Swaps at a nanobody interface with a DUF2188 domain-containing protein

Target, a DUF2188 domain-containing protein from Bacteroidota (possibly one domain of it): MWTPTHFPAAMRSLNPSIRAKAIEIANSLLEQGQTDKQRVVMLSVEEARRWARLRKVESVNVPTYA

Starting binder, a nanobody: QVKLEESGGGLVQAGGSLRLSCAASERVGEIYSMAWFRQAPGAEREFVAVIFDATKLTYYADSVKGRFTISRDNAKVTVYLQMNNLKREDTAVYFCAVEVAIPGGGPGASEYYWGQGTQVTVSS

Backbone model:
């Protein structure tokens, strides 16, 4: 179980808001029974970054349609 | 080119329910996430819900938690939004978005495809 004051070293370089999301994701994966901690951390960081990008799409006034 | 088609919008009384669907017209490649956004009159587009492919985890805007559920069809590029206990503030055009990997675009590179939107109107 990770917290804002106790988290994997791989998350140290993340922006604080993205890191908070990565911790939330990592804890959710562990609770679901994921046992590979290295994979949990990798997936959590990647998904937190995608979540942050998604939030930036939310804030853009110019359409992003293909 | 990929087209996304939303359906299921309409007029509903407060407290009611609607189920939105969004389907791709053709195969879209590797999907990273599927999401719903909405835009109310005079407001900016806002995030509603997302489901991520790799983790299967879902996330919601605080304003819809406990009332809305995002899900997807494993066999198709189809995403759903079940909206329960609808409120007048939920009135908006709802847009689906699909995040697809860019082939040859490098690690984690992706782009979003958007639908045209479907109107949801919640009356007194």
């Amino acid at each position: 179980m990770w917290t804002p004051t106790h988290f994997p070293a791989a998350m140290r370089s993340l922006n604080p808001s993205i890191r908070a999301k990565a911790i939330e994701i990592a804890n959710s994966l562990l609770e679901q029974g994921q046992t590979d901690k290295q994979r949990v951390v990798m997936l959590s960081v990647e998904e937190a970054r995608r979540w942050a990008r998604l939030r930036k799409v939310e804030s853009v006034n110019v359409p992003t349609y293909a | 080119q990929v087209k996304l088609e939303e359906s299921g919008g309409g007029l509903v009384q407060a407290g009611g329910s609607l189920r939105l669907s969004c389907a791709a017209s053709e195969r879209v490649g590797e999907i990273y996430s599927m999401a719903w956004f909405r835009q109310a009159p005079g407001a900016e587009r806002e995030f509603v819900a997302v489901i991520f492919d790799a983790t299967k985890l879902t996330y919601y805007a605080d304003s819809v938690k406990g009332r809305f559920t995002i899900s997807r069809d494993n066999a198709k590029v189809t995403v759903y939004l079940q909206m329960n206990n609808l409120k007048r503030e939920d009135t908006a055009v709802y847009f689906c978005a699909v995040e697809v990997a860019i082939p040859g675009g490098g690690p984690g590179a992706s782009e979003y495809y958007w639908g045209q939107g479907t109107q949801v109107t919640v009356s007194s």

Everything here, structures and binding outcomes alike, comes from computation, and nothing has been measured. Binder residues are numbered sequentially along the chain shown, not by an antibody scheme.

The site on the target is mostly helical, with a short loop at V57 and E58. It mixes two characters. Target residues I25, L29, L54 and V57 offer nonpolar surface, while K21, E46, E47, R50 and R53 bring charge. In the starting model, the binder's CDR1 residue Y32 lies against R50, and A35 reaches L54. In CDR2, V50 meets L54, F52 covers E47, R50 and W51, T55 sits by L29 and hydrogen-bonds to E47, L57 touches S28, and Y59 spans K21 and I25 with a hydrogen bond to E47. In CDR3, E99 forms salt bridges with R50 and R53, S110 hydrogen-bonds to R50, and Y112 rests on L54 and V57. Framework residues F37, F47 and W114 add nonpolar contact at L54 and V57. This design is the first incumbent, and each variant below is compared with the incumbent of its moment.

The first variant carries F52S in CDR2 and E99Q in CDR3. F52 covers E47, R50 and W51 of the target, and E99 holds its salt bridges with R50 and R53. In the presence of F52S and E99Q, predicted binding to the target appears strongly diminished, and the incumbent stays. The model no longer settles on a trustworthy placement for either new residue. A likely contributor is that glutamine has no negative charge to offer the two arginines, though the pair cannot be separated.

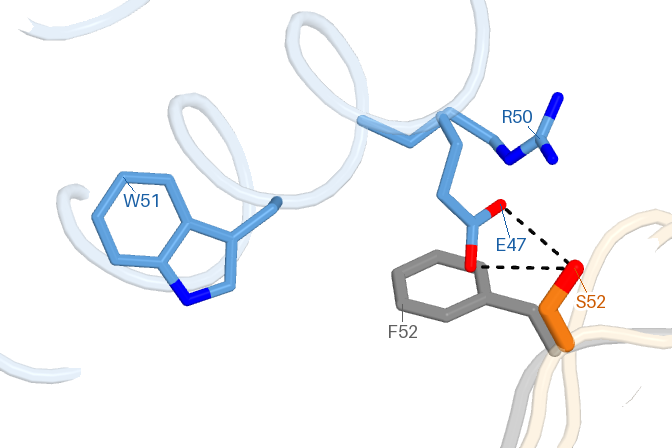
F52S in close-up, with the old side chain in gray, the new one in orange and target residues E47, R50 and W51 in blue. In every panel, a dashed line is a polar contact in that particular model; the text counts only contacts that most of the models share.

The next variant pairs E111Y with Y112D, neighbors in CDR3. E111 has no steady contact with the target, while Y112 lies on L54 and V57. Computed scoring of E111Y and Y112D against the target places the variant below the incumbent, which is kept. Neither new side chain has a reliable position. Aspartate probably suits this spot poorly, since it would set a charge against the nonpolar L54 and V57.

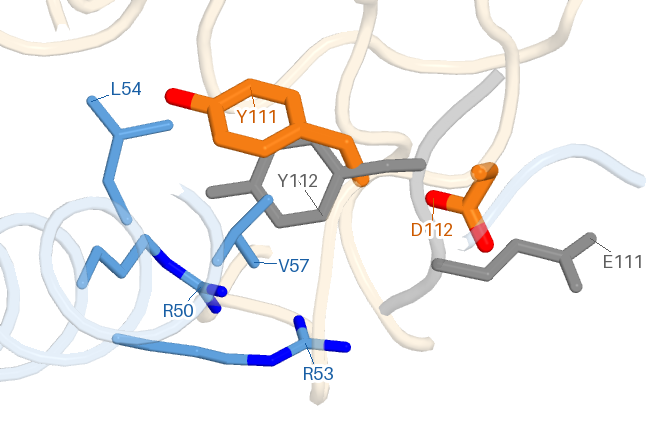
Y112D and E111Y, with the variant laid onto the earlier design's pose, beside target residues R50, R53, L54 and V57.

Y32F in CDR1 and E99K in CDR3 come together in the next variant. Y32 rests on R50, and E99 is the salt-bridge partner of R50 and R53. In terms of binding the target, the pair presumably makes the binder far inferior to the incumbent, which remains in place. The prediction gives no dependable pose for F32 or K99. Lysine reverses the charge facing two arginines, so repulsion is a plausible cause, but Y32F may contribute as well.

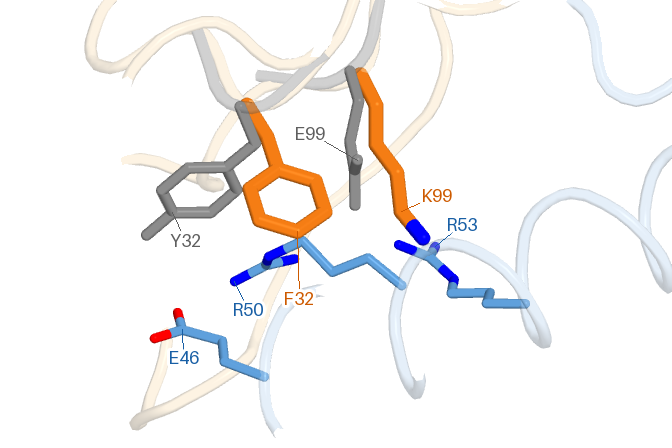
E99K and Y32F, with the variant laid onto the earlier design's pose, beside target residues E46, R50 and R53.

Four swaps then arrive at once: L57I, T58A and Y59V in CDR2, and G108R in CDR3. L57 touches S28, T58 has no steady contact, Y59 reaches K21 and I25 and hydrogen-bonds to E47, and the backbone of G108 hydrogen-bonds to R50. The predicted verdict on the set is stabilizing for binding, and this variant becomes the incumbent with all four swaps. I57 now meets I25 and L29, V59 meets K21 and W51, and A58 still touches nothing steadily. The backbone of T55 gains a hydrogen bond to E47. R108 loses its backbone bond and sits near R49, a like charge that looks unfavorable on its own. The better nonpolar fit of I57 may help, but no single swap can take the credit.

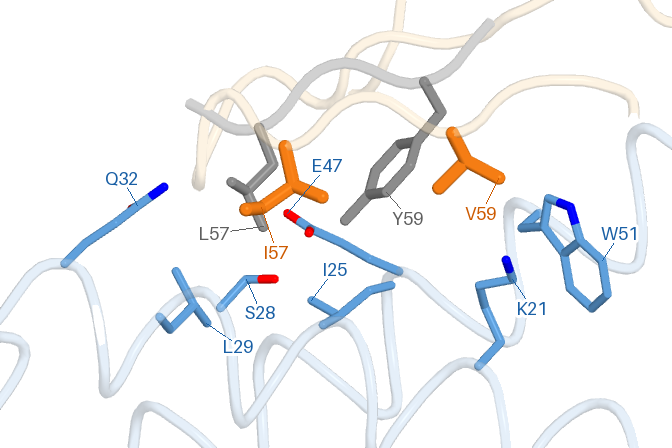
L57I and Y59V in close-up, with target residues K21, I25, S28, L29, Q32, E47 and W51.

The following variant makes two of those changes in reverse, I57L and V59Y. In the incumbent, I57 lies on I25 and L29, and V59 on K21 and W51. Together, I57L and V59Y appear to impair predicted binding to the target, and the incumbent holds. L57 now only grazes I25, S28, L29 and Q32, while Y59 keeps K21 and W51 and adds I25. The looser hold at position 57 is the likelier weakness, because Y59 loses no contact.

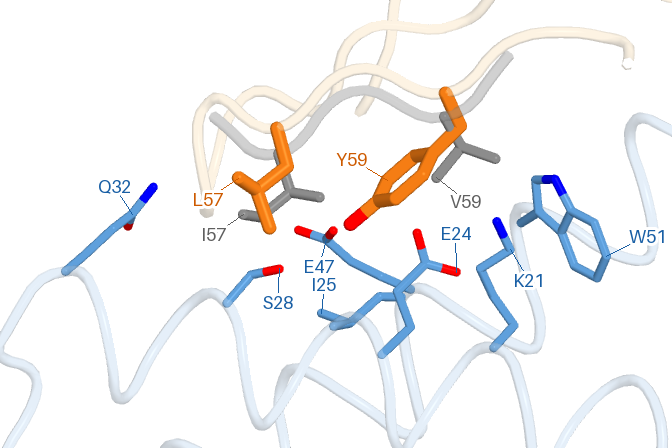
I57L and V59Y in close-up, with target residues K21, E24, I25, S28, Q32, E47 and W51.

I57L returns in the next variant, this time with Y32F. Y32 still rests on R50, and I57 on I25 and L29. By prediction, the pair greatly weakens binding to the target, so neither swap is carried forward. Yet F32 stays on R50, and L57 touches I25, S28 and L29. The one visible loss is elsewhere, where framework residue F47 gives up L54. These contacts do not account for so large a drop.

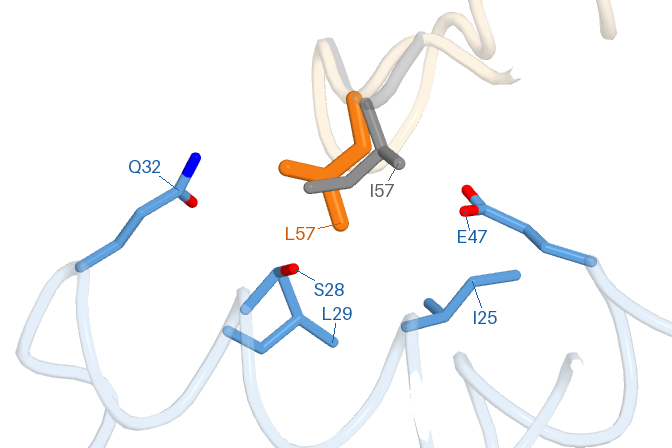
I57L in close-up, with target residues I25, S28, L29, Q32 and E47.

Y32G and Y112Q remove an aromatic ring from CDR1 and another from CDR3. Y32 covers R50, and in the incumbent Y112 lies on L54 and V60. In the presence of Y32G and Y112Q, predicted binding to the target appears strongly diminished, and the incumbent is unchanged. Neither replacement is placed with any certainty. Glutamine's polar side chain is probably a poor match for nonpolar L54 and V60, while glycine offers no side chain to cover R50.

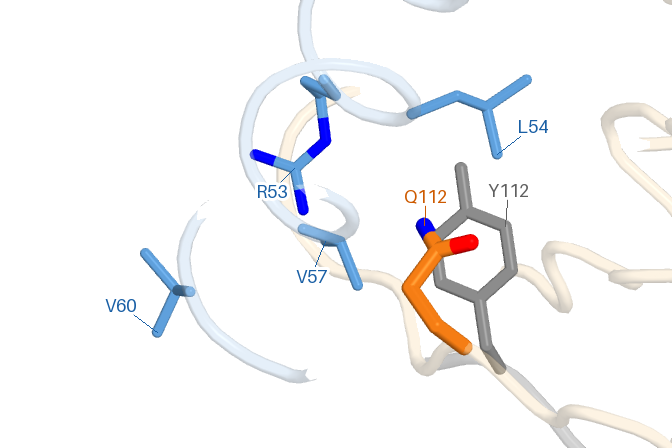
Y112Q in close-up, with target residues R53, L54, V57 and V60.

A broader variant combines Y32S in CDR1 with V50Q, I57S and V59Y in CDR2. Y32 touches R50, V50 touches L54, I57 lies on I25 and L29, and V59 on K21 and W51. Computed scoring of the four swaps places the variant below the incumbent, which stays. The whole pose shifts. S32 and Q50 keep their partners, and Y59 adds a hydrogen bond to E47, but S57 merely brushes E47. T55 loses L43 and its backbone bond to E47, and E99 loses its salt bridge with R53, while S110 gains a hydrogen bond to R50. Serine is likely too small and polar to replace isoleucine beside I25 and L29.

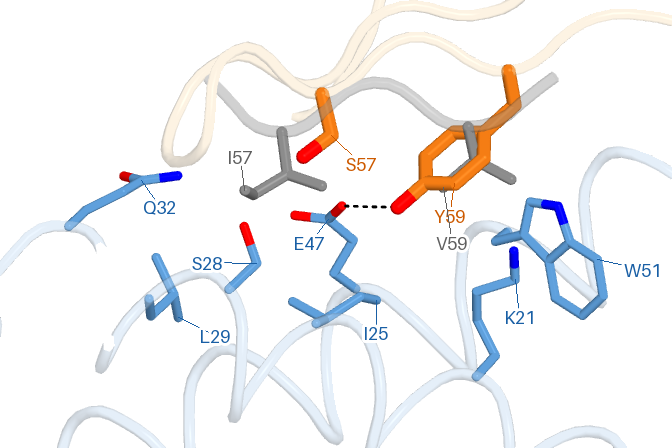
V59Y and I57S in close-up, with target residues K21, I25, S28, L29, Q32, E47 and W51.

G106P and Y112L both fall in CDR3. G106 has no steady contact with the target, and Y112 rests on L54 and V60. In terms of binding the target, the two swaps presumably make the binder superior to the incumbent, and both are carried forward. L112 lies on L54 and V57, and P106 still touches nothing steadily. The backbone of R108 gains a hydrogen bond to R50, while F52 loses R50 and T55 loses its backbone bond to E47. Leucine's nonpolar side chain suits L54 and V57, which may be part of the gain, but the share due to proline is unknown.

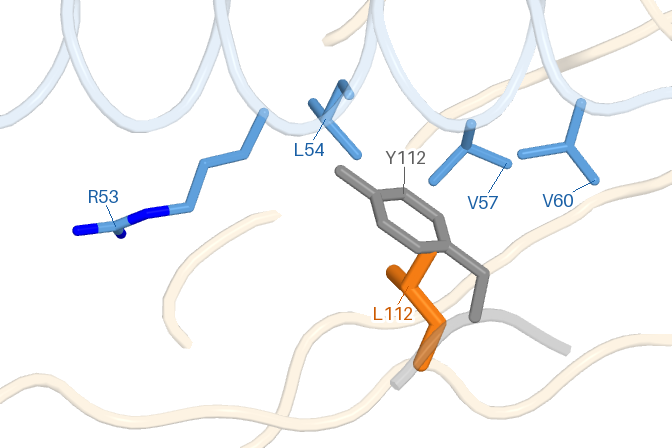
Y112L in close-up, with target residues R53, L54, V57 and V60.

The next variant makes two modest CDR1 changes, I31V and S33N. I31 has no steady contact, and S33 only skims L54. The predicted verdict on the pair is strongly destabilizing for binding, and the incumbent stays as it is. Neither residue is placed reliably in the resulting model. Since the old residues contribute so little contact, the contacts do not explain the size of this loss.

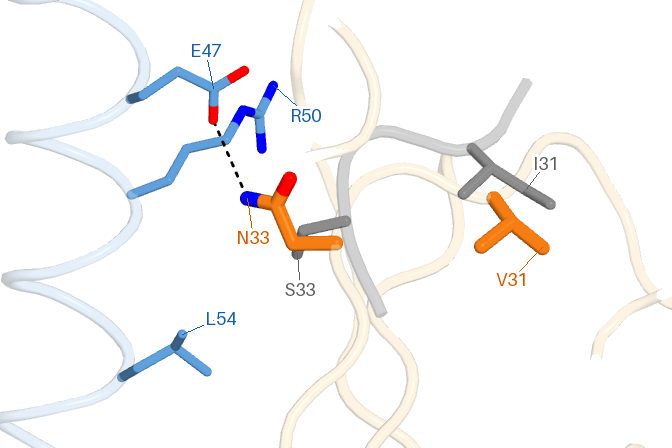
S33N and I31V in close-up, with target residues E47, R50 and L54.

Y32F, S33K, V50L and F52A then change CDR1 and CDR2 together. Y32 lies on R50, S33 grazes L54, V50 rests on L54, and F52 now covers E47 and W51. The four swaps appear to impair predicted binding to the target severely, and none is kept. All four new residues lack a believable position. Alanine is probably too small to stand in for the ring of F52 over E47 and W51, but the other three swaps may matter too.

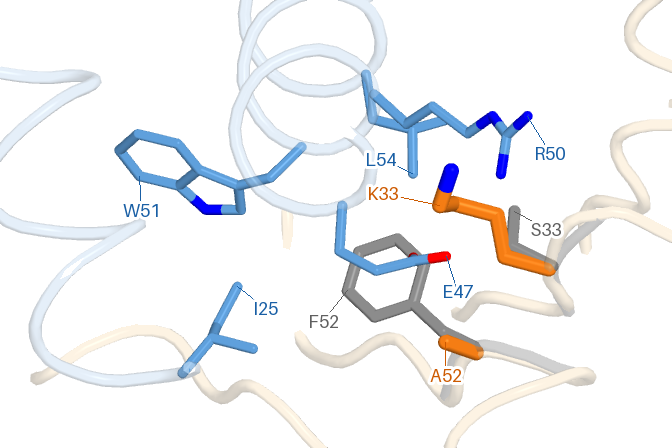
S33K and F52A in close-up, with target residues I25, E47, R50, W51 and L54.

A related variant brings Y32P, V50L, F52T and V59Y. The old contacts are the same for the first three, with Y32 on R50, V50 on L54, and F52 on E47 and W51, while V59 meets K21 and W51. By prediction, this set greatly weakens binding to the target, and the incumbent remains. Again the model cannot place the new side chains with confidence. Threonine, like alanine, lacks the broad aromatic face of F52, a likely but unisolated part of the problem.

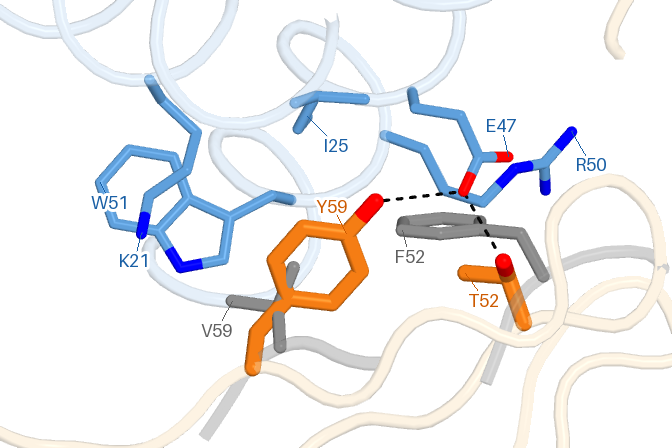
V59Y and F52T in close-up, with target residues K21, I25, E47, R50 and W51.

S33N is tried again, now beside D53W in CDR2. S33 skims L54, and D53 has no steady contact with the target. In the presence of S33N and D53W, predicted binding to the target appears enhanced, and the variant becomes the incumbent with both swaps. N33 lightly touches R50 as well as L54, and W53 still makes no steady contact. The backbone of T55 gains a hydrogen bond to Q32, while T55 loses L43. The extra reach of asparagine toward R50 may help. As S33N also belongs to a strongly losing pair, its effect seems to depend on its company.

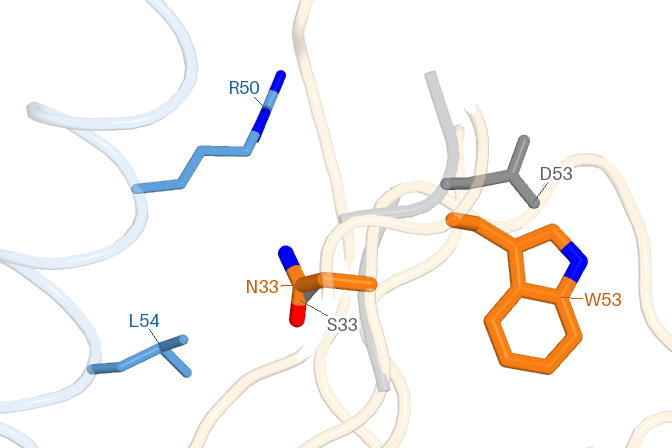
S33N and D53W in close-up, with target residues R50 and L54.

N33V and I57L form the next variant. N33 lightly touches R50 and L54, and I57 lies on I25, S28 and L29. Computed scoring of N33V and I57L places the variant far below the incumbent, which is retained. Both new residues keep the same partners as the old ones, so the swapped positions do not explain the drop. The changes show up nearby: F37 moves from V57 to E58, F47 gives up L54 for a backbone hydrogen bond to E58, and F52 trades W51 for I25. Some of the loss may come from nonpolar framework surface now facing a charged residue.

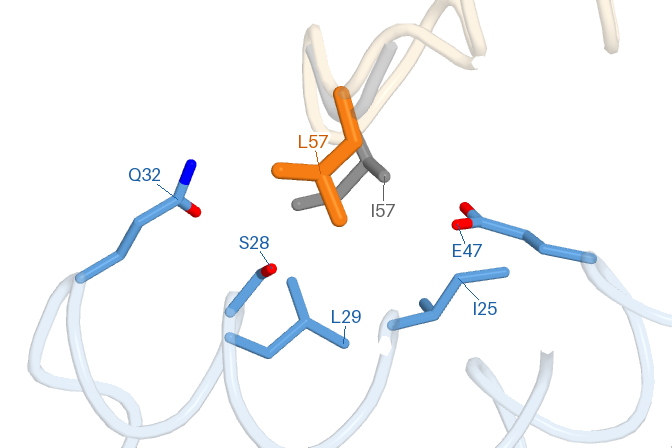
I57L in close-up, with target residues I25, S28, L29, Q32 and E47.

I31V in CDR1 is next combined with K56G in CDR2. Neither I31 nor K56 has a steady contact with the target. In terms of binding the target, the pair presumably makes the binder about on par with the incumbent, which is kept. V31 and G56 also touch nothing steadily. T55 regains L43 but loses its backbone bond to Q32, and R108 leaves E46. Positions away from the target have little direct contact to lose, which fits the small effect.

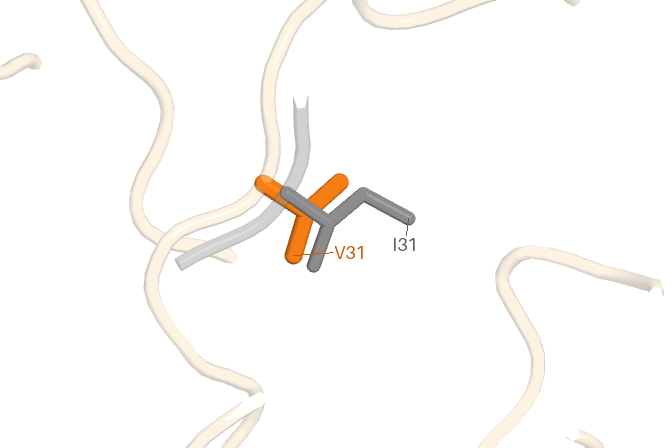
I31V in close-up, with no target residue close enough to be drawn.

E30R in CDR1 joins K56G in another variant. E30, like K56, makes no steady contact with the target. The predicted verdict is neutral for binding, or close to it, and the incumbent stays. R30 and G56 remain clear of the target, and the one listed change is that R108 no longer meets E46. Even a reversed charge at position 30 seems to matter little, probably because no target residue is near.

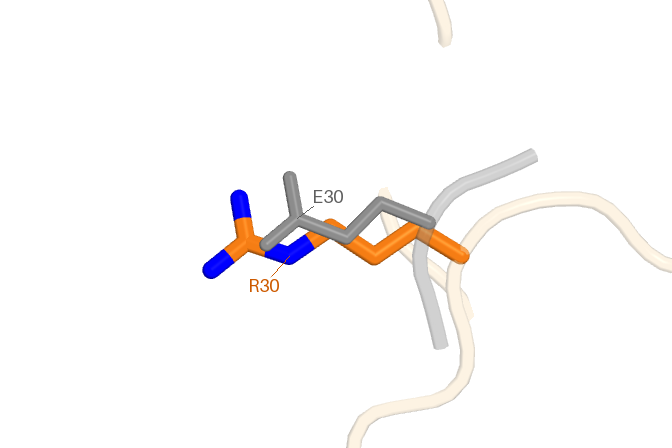
E30R in close-up, with no target residue close enough to be drawn.

Y32D, F52W, S110I and L112E spread across all three CDRs. Y32 lies on R50, F52 on E47 and W51, and L112 on L54 and V57, while S110 hydrogen-bonds to R50. Together these swaps appear to impair predicted binding to the target severely, and none is adopted. No new residue has a dependable placement. Glutamate at position 112 would put a charge against nonpolar L54 and V57, a probable contributor among four changes.

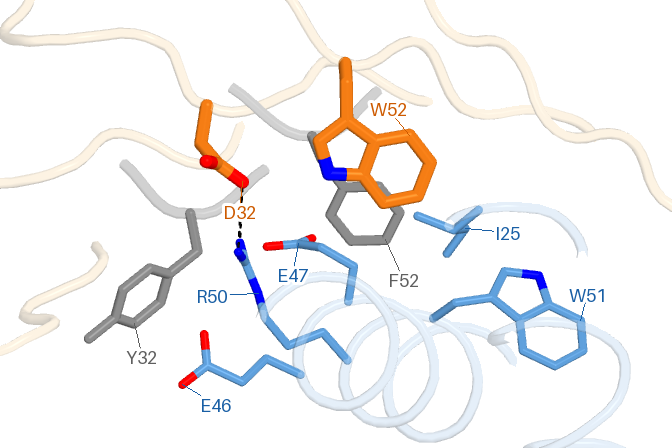
F52W and Y32D in close-up, with target residues I25, E46, E47, R50 and W51.

Y32P and N33S alter adjacent CDR1 positions. Y32 rests on R50, and N33 lightly touches R50 and L54. By prediction, the pair weakens binding to the target, and the incumbent is unchanged. P32 still meets R50, S33 grazes only L54, and both F52 and E99 gain contact with R50. The contact list therefore looks no poorer overall. Proline does lack tyrosine's aromatic ring, which may make its cover of R50 less effective.

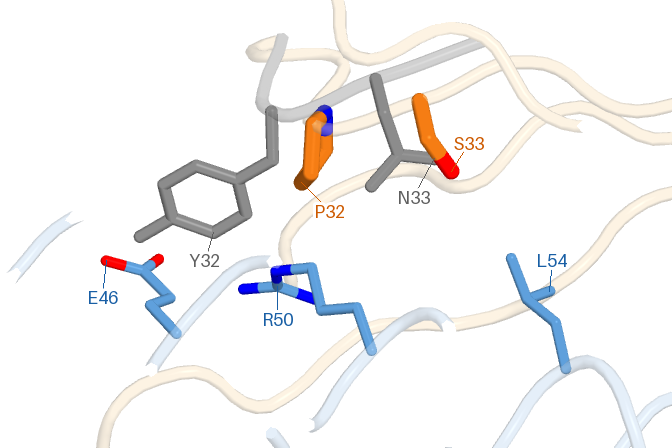
Y32P and N33S in close-up, with target residues E46, R50 and L54.

N33K in CDR1 comes with T55N in CDR2. N33 lightly touches R50 and L54. T55 lies on L29 and E47, hydrogen-bonds to E47, and makes a backbone hydrogen bond to Q32. In the presence of N33K and T55N, predicted binding to the target appears strongly diminished, and the incumbent keeps its place. Neither new residue is positioned reliably. Lysine brings a positive charge close to R50, a likely source of repulsion, though the disturbance of T55 could count as much.

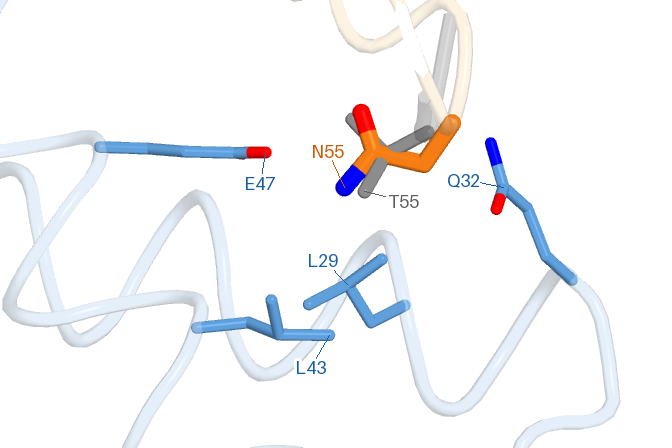
T55N, with the variant laid onto the earlier design's pose, beside target residues L29, Q32, L43 and E47.

The overall best is therefore the variant that introduced S33N and D53W, which also carries L57I, T58A, Y59V, G108R, G106P and Y112L. It is predicted to bind far better than the starting design, and its modelled interface earns moderate confidence.

Final binder: QVKLEESGGGLVQAGGSLRLSCAASERVGEIYNMAWFRQAPGAEREFVAVIFWATKIAVYADSVKGRFTISRDNAKVTVYLQMNNLKREDTAVYFCAVEVAIPGGPPRASELYWGQGTQVTVSS

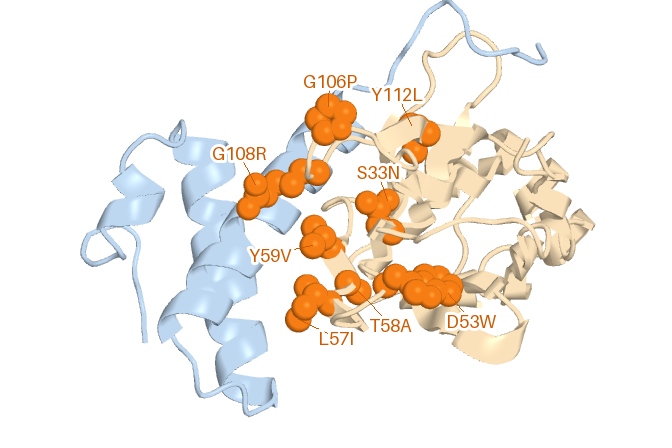
The whole final complex, with the target in pale blue, the binder in pale orange, and the side chains that differ from the start as orange spheres.

What the predictions favor is a binder that answers both characters of this site. Around R50 and R53, they favor an acid at position 99: both variants that replace E99, with glutamine or lysine, fall far behind, though each carries a second swap. Y32 is also best kept on R50. Phenylalanine, glycine, serine, proline and aspartate all appear there only in losing variants, always with other changes. S110, which hydrogen-bonds to R50, is worth keeping too, on thinner evidence.

Over E47 and W51, the predictions favor phenylalanine at position 52. Serine, alanine, threonine and tryptophan all occur in strongly losing sets, so neither a small side chain nor a larger ring has support. T55 joins this patch to L29 and Q32, and its one replacement, asparagine, loses in company with N33K.

The nonpolar surface asks for nonpolar side chains. At position 57, isoleucine beside I25 and L29 is favored: it enters with a winning set, and every return to leucine, like the one move to serine, sits in a losing variant. Valine at 59 has similar but weaker support, since tyrosine there keeps good contacts even in losing sets. At position 112, leucine against L54 and V57 belongs to a winning pair, while aspartate, glutamine and glutamate all appear in losing ones. V50 is best left alone, as leucine and glutamine occur only in losing sets.

Position 33 needs more care. Asparagine wins beside D53W but loses beside I31V, and lysine, valine and serine have no win as replacements. G106P, G108R, T58A and D53W come with gains, but their separate effects are unknown. Positions 30, 31 and 56 look tolerant in the final design, so they offer room for change but little expected gain. Above all, avoid added positive charge near R50 and R53, charged or polar side chains against L54 and V57, and the loss of the ring at position 52.